Side chain replacements in a minibinder for 5-formyltetrahydrofolate cyclo-ligase

The target was 5-formyltetrahydrofolate cyclo-ligase from Pseudomonadota: MTPVFDPREDLVQRRNGMRQKALKARLELRAGDRQELTRRLLFHLDAVIRELAPSSLGFCWPYRAEPDLRDWVADWLTQGEERVAALPVVVEKDTAMHFRRWVPGAPMVPDRHGIPHPLDAVEVQPEVVLVPLNAFDAAGYRLGYGGGYFDRTLVQMRTIAIGVGFELGRVDSVLPQPHDRPMNWIVTEAGAARAA

The starting design was an 81-residue minibinder: MDEVEEFLAELAENLRSVYEADPTAESKQQFENAEKMFELYKSGKLDPEYTKKIDEAHEKIDDDLEFMFVLMEKIHAYFNQ

Predicted starting complex, target first:
């Protein structure tokens, strides 16, 4: 039963371990603590978004205790004319995601994974995409949920990718793979930084 | 909380949000089925063989989103037999 040593399998197990540790720490936050970390994160995110001044913004429905950005995005929509927000949709397994226009209160349907997305199929190419972080490092690399959907999607888009998450997920290195795309910015409750 | 329990709770909450945003017979049934599966699993009252199938799928599948897809299918199958 001793597994045969395989450097790729060892790398996968190490990355999975970092991902699971970060997820466990985030899920164990009390709701009030998570709300406070999110408030501090949003303060720093707001500064970056004001600097970039995008007309269109992609974000994610919160999943597994990720920072809930929905109220902030709704407010952002009201603070400027011609602003568009969008949510990603997985249409087919293992394909790039599509971003669909979202407004607060819009009718929603689940995608194949049960993640809510807008019923209205108006597609958007966001200028900025807010990418949730699980484990991440200072070079801007992150670990997702294992499906590679953001990496697959962002390679096809001309967008500024801002990783958003909590410091509890920071590691020295996520051991990035050759096809991984680093974030342009990392924003946490501790601040915002351009990634190398 | 057990990781499978966390996935089931997340799925039920997502489907609740769908139902609240667009109340239809289908969205209501999807949400209620997911909520019932979560409660049965959490309380230990779900059929033991079905619980075993869910736990084994979780052990085999490293992709969180693919596991969510499997849960969507298993909830549907369980309540439509």
């Amino acid at each position: 039963m001793t597994p045969v040593f395989d450097p790729r399998e060892d790398l996968v197990q190490r990355r999975n371990g970092m991902r699971q540790k970060a997820l466990k720490a985030r899920l164990e936050l009390r709701a009030g603590d998570r709300q406070e970390l999110t408030r501090r994160l949003l303060f720093h995110l707001d500064a970056v978004i004001r600097e970039l001044a995008p007309s269109s913004l992609g974000f994610c429905w919160p999943y597994r205790a990720e920072p809930d950005l929905r109220d902030w995005v709704a407010d952002w929509l009201t603070q400027g004319e011609e602003r568009v927000a969008a949510l990603p949709v997985v249409v087919e397994k293992d394909t790039a995601m599509h971003f669909r226009r979202w407004v607060p209160g819009a009718p929603m349907v689940p995608d194949r994974h049960g993640i809510p997305h807008p019923l209205d199929a108006v597609e958007v190419q966001p200028e900025v995409v807010l990418v949730p972080l699980n484990a991440f490092d200072a070079a801007g690399y992150r670990l997702g949920y294992g499906g590679g959907y953001f990496d697959r999607t962002l390679v096809q888009m001309r967008t500024i990718a801002i990783g958003v998450g909590f410091e509890l997920g920071r590691v020295d290195s996520v051991l990035p793979q050759p096809h991984d795309r680093p974030m342009n910015w990392i924003v946490t409750e501790a601040g915002a930084a351009r990634a190398a | 909380m057990d990781e499978v329990e966390e996935f089931l709770a997340e799925l039920a909450e997502n489907l609740r949000s769908v139902y609240e945003a667009d109340p239809t017979a289908e969205s209501k049934q999807q949400f209620e089925n997911a909520e019932k599966m979560f409660e049965l699993y959490k309380s230990g009252k779900l059929d033991p063989e079905y619980t075993k199938k869910i736990d084994e799928a979780h052990e085999k599948i490293d992709d969180d989103l693919e596991f969510m897809f499997v849960l969507m299918e298993k909830i549907h199958a369980y309540f439509n037999q």

The binder's first helix ran from a target loop bearing Trp61, Tyr63 and Arg64 to a largely nonpolar patch around Met108, Pro110 and Pro116. Its fourth helix faced target loop residues including Tyr63, Arg112, His113 and Tyr145. All structures and effects described here were computed, not measured in experiments.

The first candidate, L15Y, replaced a first-helix leucine that rested on the target's Pro110. Predicted affinity stood far below that of the starting design. No reliable binding pose emerged, perhaps because tyrosine was too bulky for the space.

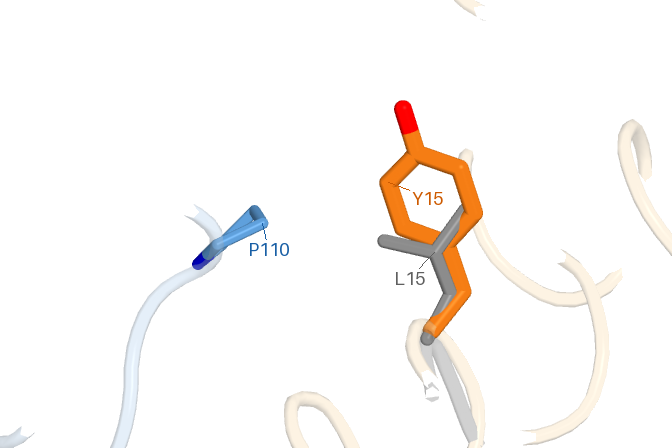
L15Y overlaid on the earlier pose, with the old side chain gray, the new one orange and target Pro110 blue. The close-ups each come from a single predicted structure, whose polar contacts are dashed; the text counts only contacts that most of the models share.

Next came V18Y with F69K. The binder's Val18 had nestled among target Met108, Val109, Pro110 and Pro116, while its Phe69 lay against target Arg112. Together, the replacements sharply decreased predicted affinity, and the binder could not be placed with confidence. Crowding at 18 or repulsion between lysine and arginine could have been responsible.

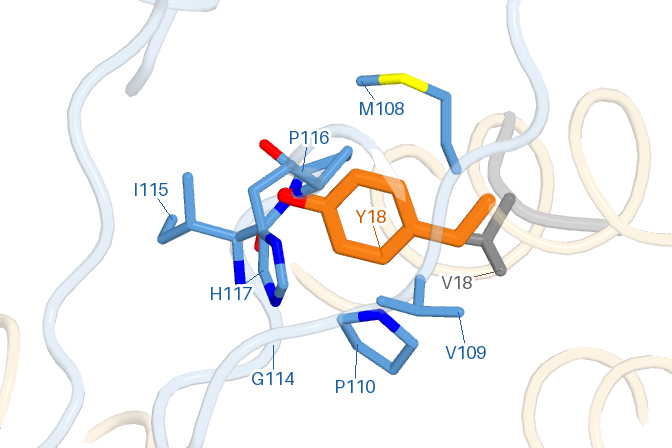
V18Y overlaid on the earlier pose, with target Met108, Val109, Pro110 and Pro116.

E3Q with F69H changed that same phenylalanine along with the binder's Glu3, which formed a salt bridge to target Arg64. This candidate showed about the same modeled binding as the start and was not kept. Gln3 only grazed the target, whereas His69 hydrogen-bonded to Arg112, so a loss and a gain may have canceled.

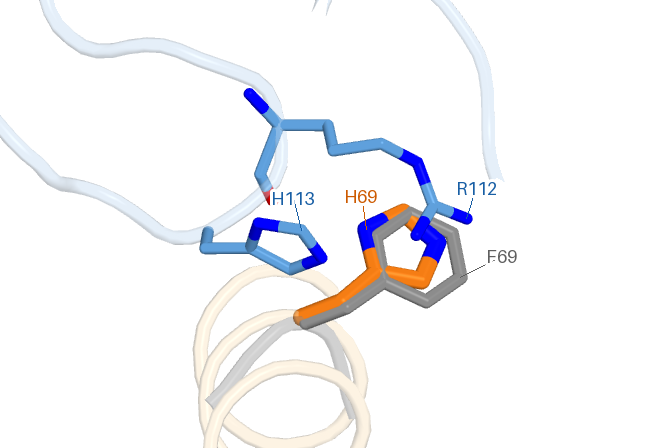
F69H beside target Arg112 and His113.

E3N replaced the glutamate paired with target Arg64 and changed nothing else. In the model, it appeared to impair binding. The shorter, neutral asparagine made no lasting contact, suggesting that the salt bridge was useful in the starting design.

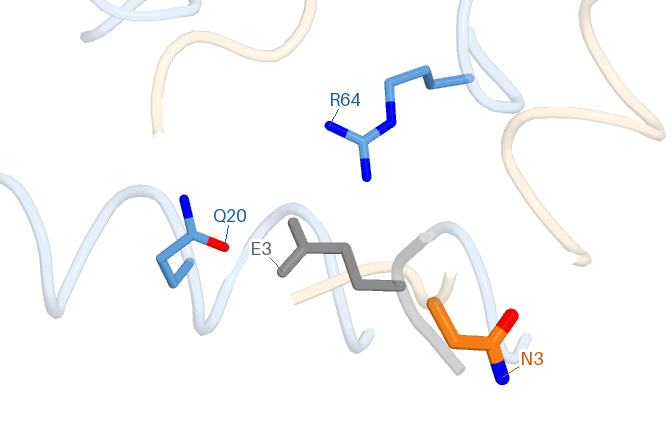
E3N with target Gln20 and Arg64.

N14L altered a mid-helix asparagine that touched the target's Pro116. Modeling suggested that the binder lost much of its affinity. There was no trustworthy pose to explain why, though the position may need a compact polar group.

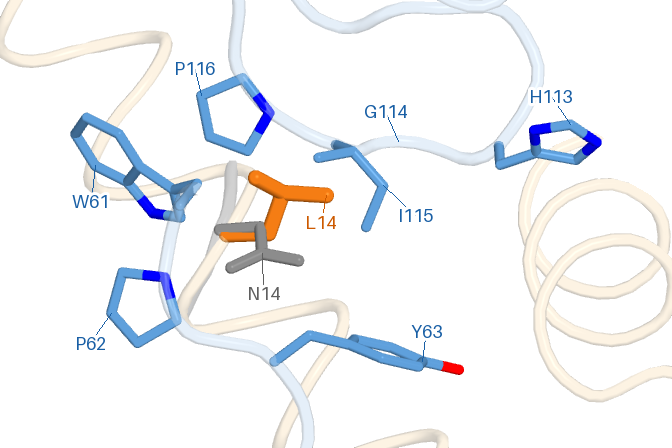
N14L overlaid on the earlier pose, near target Trp61, Tyr63 and Pro116.

At the end of the first helix, A21S added a hydroxyl to an alanine lying against target Met108. This candidate was expected to far surpass the start in binding, and it became the current lead. Ser21 kept that contact, reached target Pro107 and hydrogen-bonded to the backbone of Met108. Serine probably suited the spot because it could engage a backbone polar group while adding little bulk.

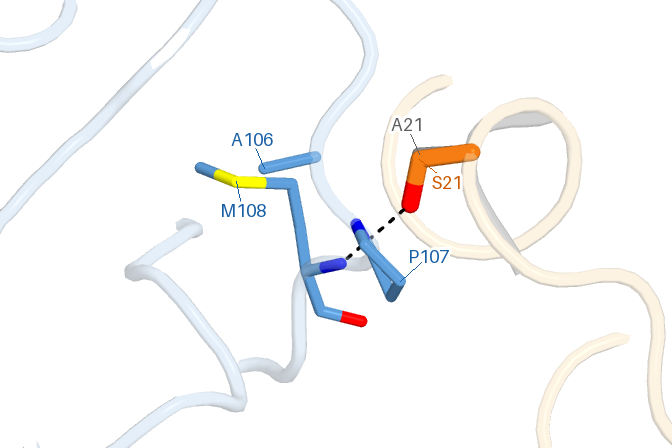
A21S with target Ala106, Pro107 and Met108.

D22I and E66W were then tried together. The binder's loop residue Asp22 touched target Pro107, while Glu66, in the fourth helix, touched target Lys93 and formed a salt bridge to Arg112. Computed affinity fell far below that of the current lead. Ile22 and Trp66 still met Pro107 and Lys93, but the salt bridge vanished and the binder's Leu65 left target Tyr63. Those losses may have outweighed a new bridge from the binder's Asp63 to Lys93.

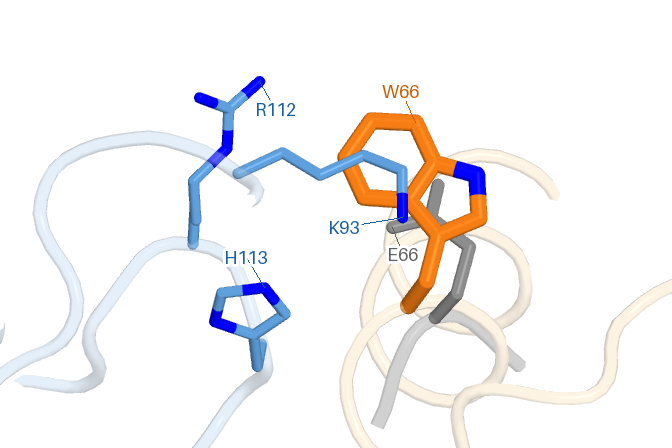
E66W with target Lys93, Arg112 and His113.

Another pair, D22N and F69E, replaced the aspartate on target Pro107 and the phenylalanine on target Arg112. The change increased predicted affinity, and both replacements entered the current lead. Asn22 added a hydrogen bond to the target's Met108 backbone, and Glu69 took over the Arg112 salt bridge from Glu66. The binder's Asn14 also gained a hydrogen bond to target Trp61. Better polar pairing was a plausible cause, though neither replacement was tested alone.

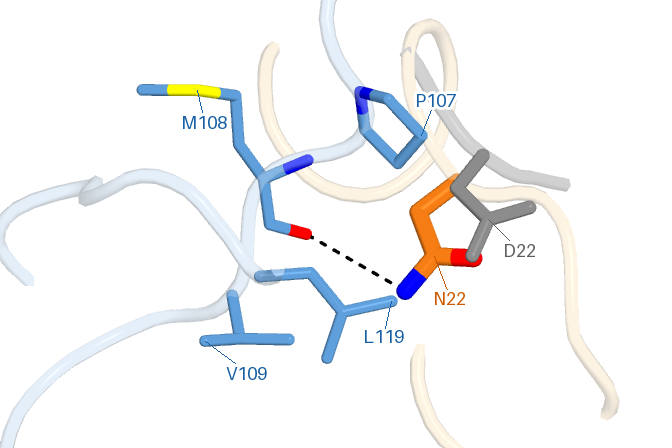
D22N with target Pro107, Met108, Val109 and Leu119.

M68G removed a fourth-helix side chain that lay against target Tyr63 and His113. The candidate showed improved binding in the model and became the current lead. Gly68 itself hardly met the target, but the binder's Phe7 now reached Tyr63, its Glu10 formed a salt bridge to Arg64 as Glu3 lost its own, and its Asp62 made a backbone hydrogen bond to target Gln20. Glycine usually destabilizes helices, but here the freed space may have let the neighbors settle more closely.

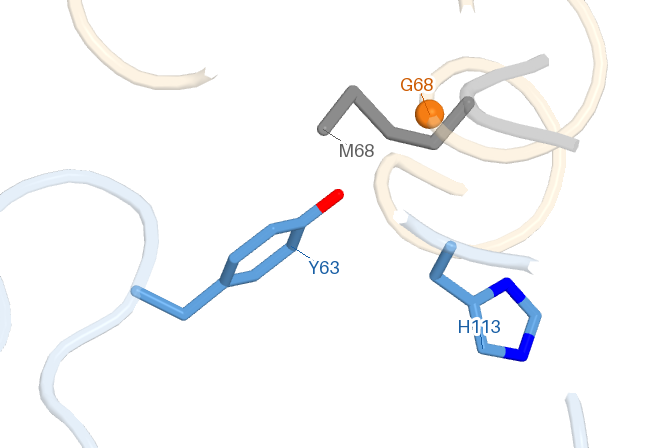
M68G with target Tyr63 and His113.

L65W and M72L came together on the same helix. Leu65 had contacted target Tyr63, His113 and Tyr145, and Met72 had covered target His113 and Gly114. The pair appeared to weaken modeled binding. Trp65 kept the leucine's contacts and added target Tyr149, but Leu72 only skimmed the surface, and the binder's Leu11 lost Gly114. Looser packing there may have cost more than the larger ring supplied.

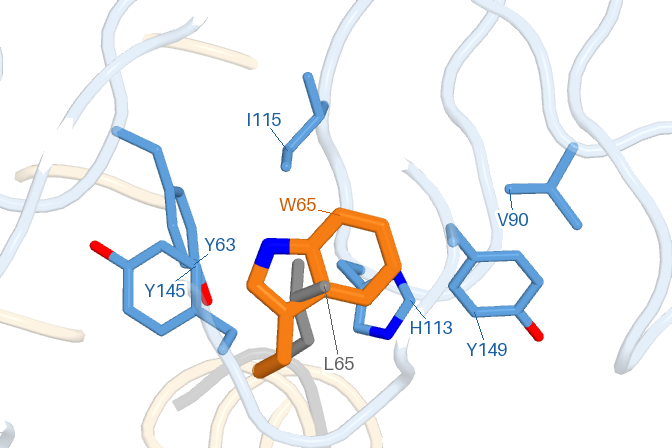
L65W among target Tyr63, His113, Tyr145 and Tyr149.

N22L replaced the asparagine that touched target Pro107 and hydrogen-bonded to Met108. Modeling suggested that the binder roughly retained its affinity, and Asn22 stayed. Leucine kept the proline contact without the hydrogen bond. That bond therefore seemed dispensable, hinting that F69E mattered in the earlier pair.

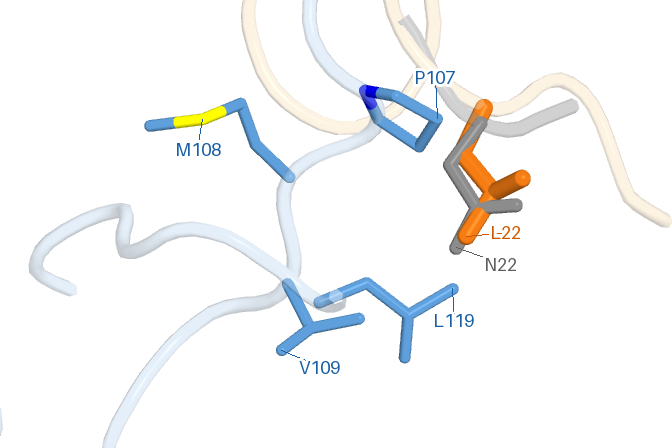
N22L with target Pro107, Met108, Val109 and Leu119.

F7K put lysine in place of the first-helix ring resting on target Tyr63 and Arg64. The candidate was expected to fall short of the current lead in binding. Lys7 hydrogen-bonded to Tyr63 but brought a positive charge close to Arg64, so both repulsion and lost ring packing probably contributed.

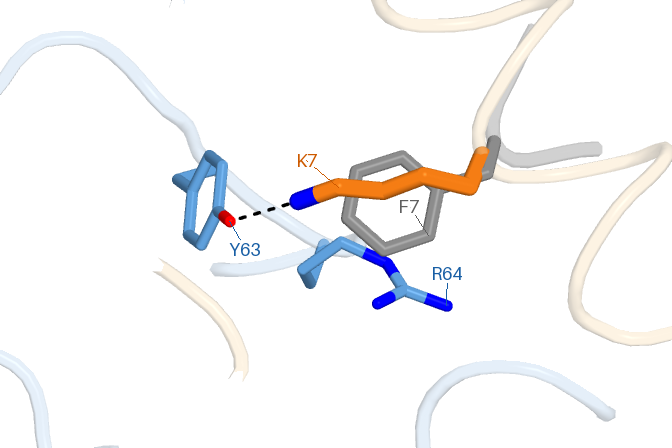
F7K with target Tyr63 and Arg64.

F7V exchanged the same ring for a small nonpolar side chain. Predicted affinity again stood below that of the current lead. Val7 touched target Arg64 but not Tyr63, and the binder's Glu10 lost its salt bridge. Taken with F7K, this suggested that the position needed the reach and flat face of a ring.

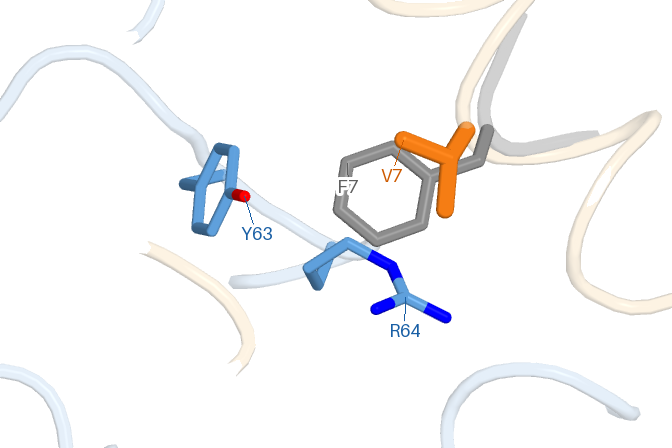
F7V with target Tyr63 and Arg64.

G68E put a side chain back where glycine had only brushed target Tyr63, Arg112 and His113. The replacement decreased computed affinity. Glu68 hydrogen-bonded to Tyr63 and leaned on His113, yet the contacts that the binder's Phe7, Glu10 and Asp62 had gained with glycine disappeared. Like methionine, glutamate seemed to obstruct a better overall fit.

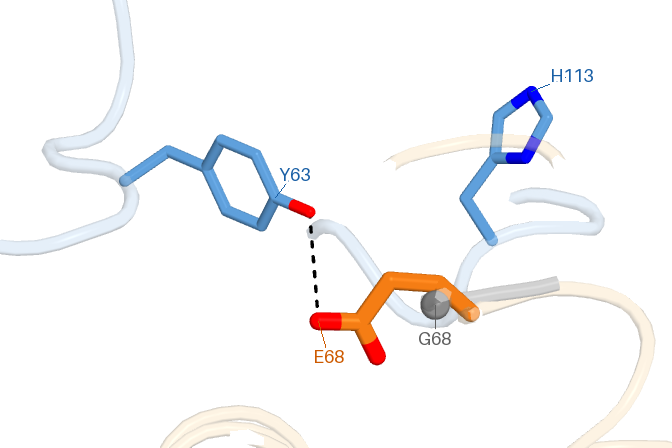
G68E with target Tyr63 and His113.

E10K reversed the charge of a glutamate that lay against target Tyr63 and held Arg64 through both a salt bridge and a hydrogen bond to its backbone. The candidate showed greatly reduced predicted binding. Lys10 found no stable partner, and the binder's Phe7 slipped off Tyr63. Repulsion from Arg64 likely unsettled this part of the interface.

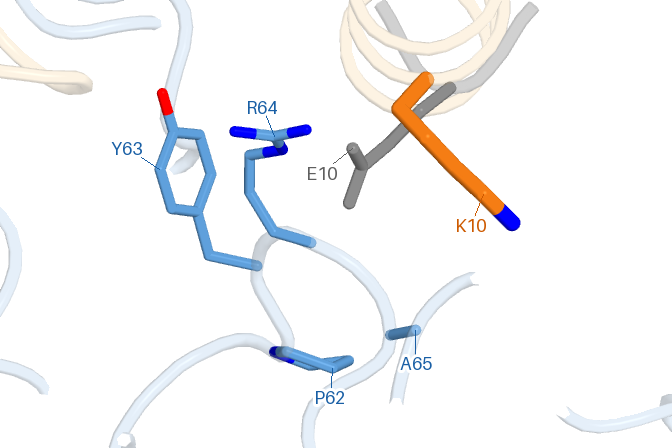
E10K with target Pro62, Tyr63, Arg64 and Ala65.

L65A trimmed the leucine set among the target's Tyr63, His113 and Tyr145. When modeled, it appeared to impair binding. Alanine kept the contact and backbone hydrogen bond with His113 but reached neither tyrosine, probably leaving this aromatic cluster underfilled.

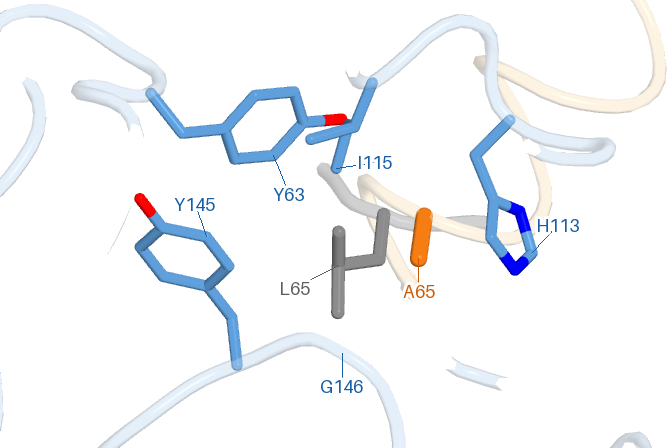
L65A among target Tyr63, His113, Ile115 and Tyr145.

S17E changed a first-helix serine that rested on target Trp61. Modeling suggested that affinity stayed about the same, and the replacement was not carried forward. Glu17 kept that contact and added a salt bridge to target Arg70. The contacts did not explain the lack of gain, though the cost of pulling water from charged groups can offset their attraction.

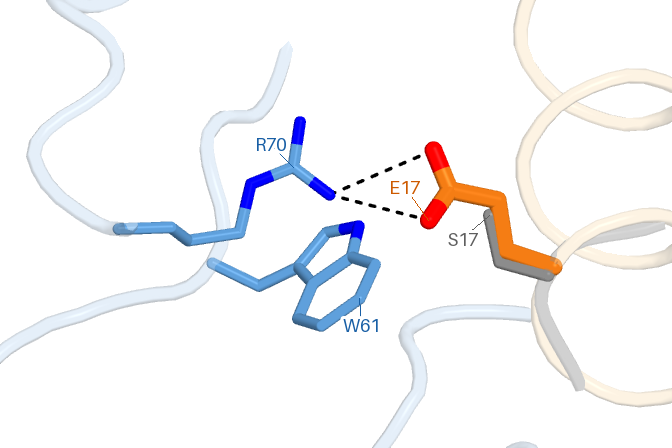
S17E with target Trp61 and Arg70.

The best design overall carried A21S, D22N, M68G and F69E. It had a confidently modeled interface and was predicted to bind far better than the start.

Its sequence was: MDEVEEFLAELAENLRSVYESNPTAESKQQFENAEKMFELYKSGKLDPEYTKKIDEAHEKIDDDLEFGEVLMEKIHAYFNQ

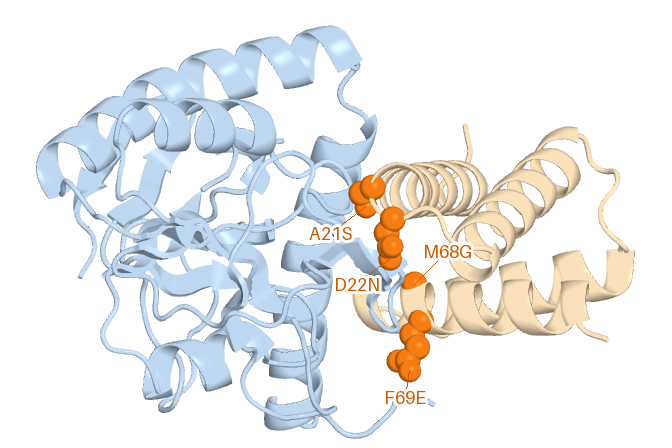
The final complex, with the target pale blue, the binder pale orange and side chains that differ from the start as orange spheres.

Around the target's Tyr63 and Arg64, the predictions favored an aromatic ring at binder position 7 and an acid at 10. Toward the Met108 patch, they favored compact residues on the binder: Asn14, Leu15, Val18 and especially Ser21, with its hydrogen bond to the target backbone. Binder positions 17 and 22 were more tolerant. On the fourth helix, the preferred combination was Leu65 among the target's aromatic rings, Gly68 leaving room beside Tyr63, acids at 66 and 69 near Arg112, and Met72 over Gly114, although the evidence for 66, 69 and 72 came only from paired replacements.

The predictions argued against positive charges facing the target's arginines, bulky rings at binder positions 15 and probably 18, leucine at 14, and long side chains at 68. They also gave little reason to add a contact when it came at the expense of neighboring ones.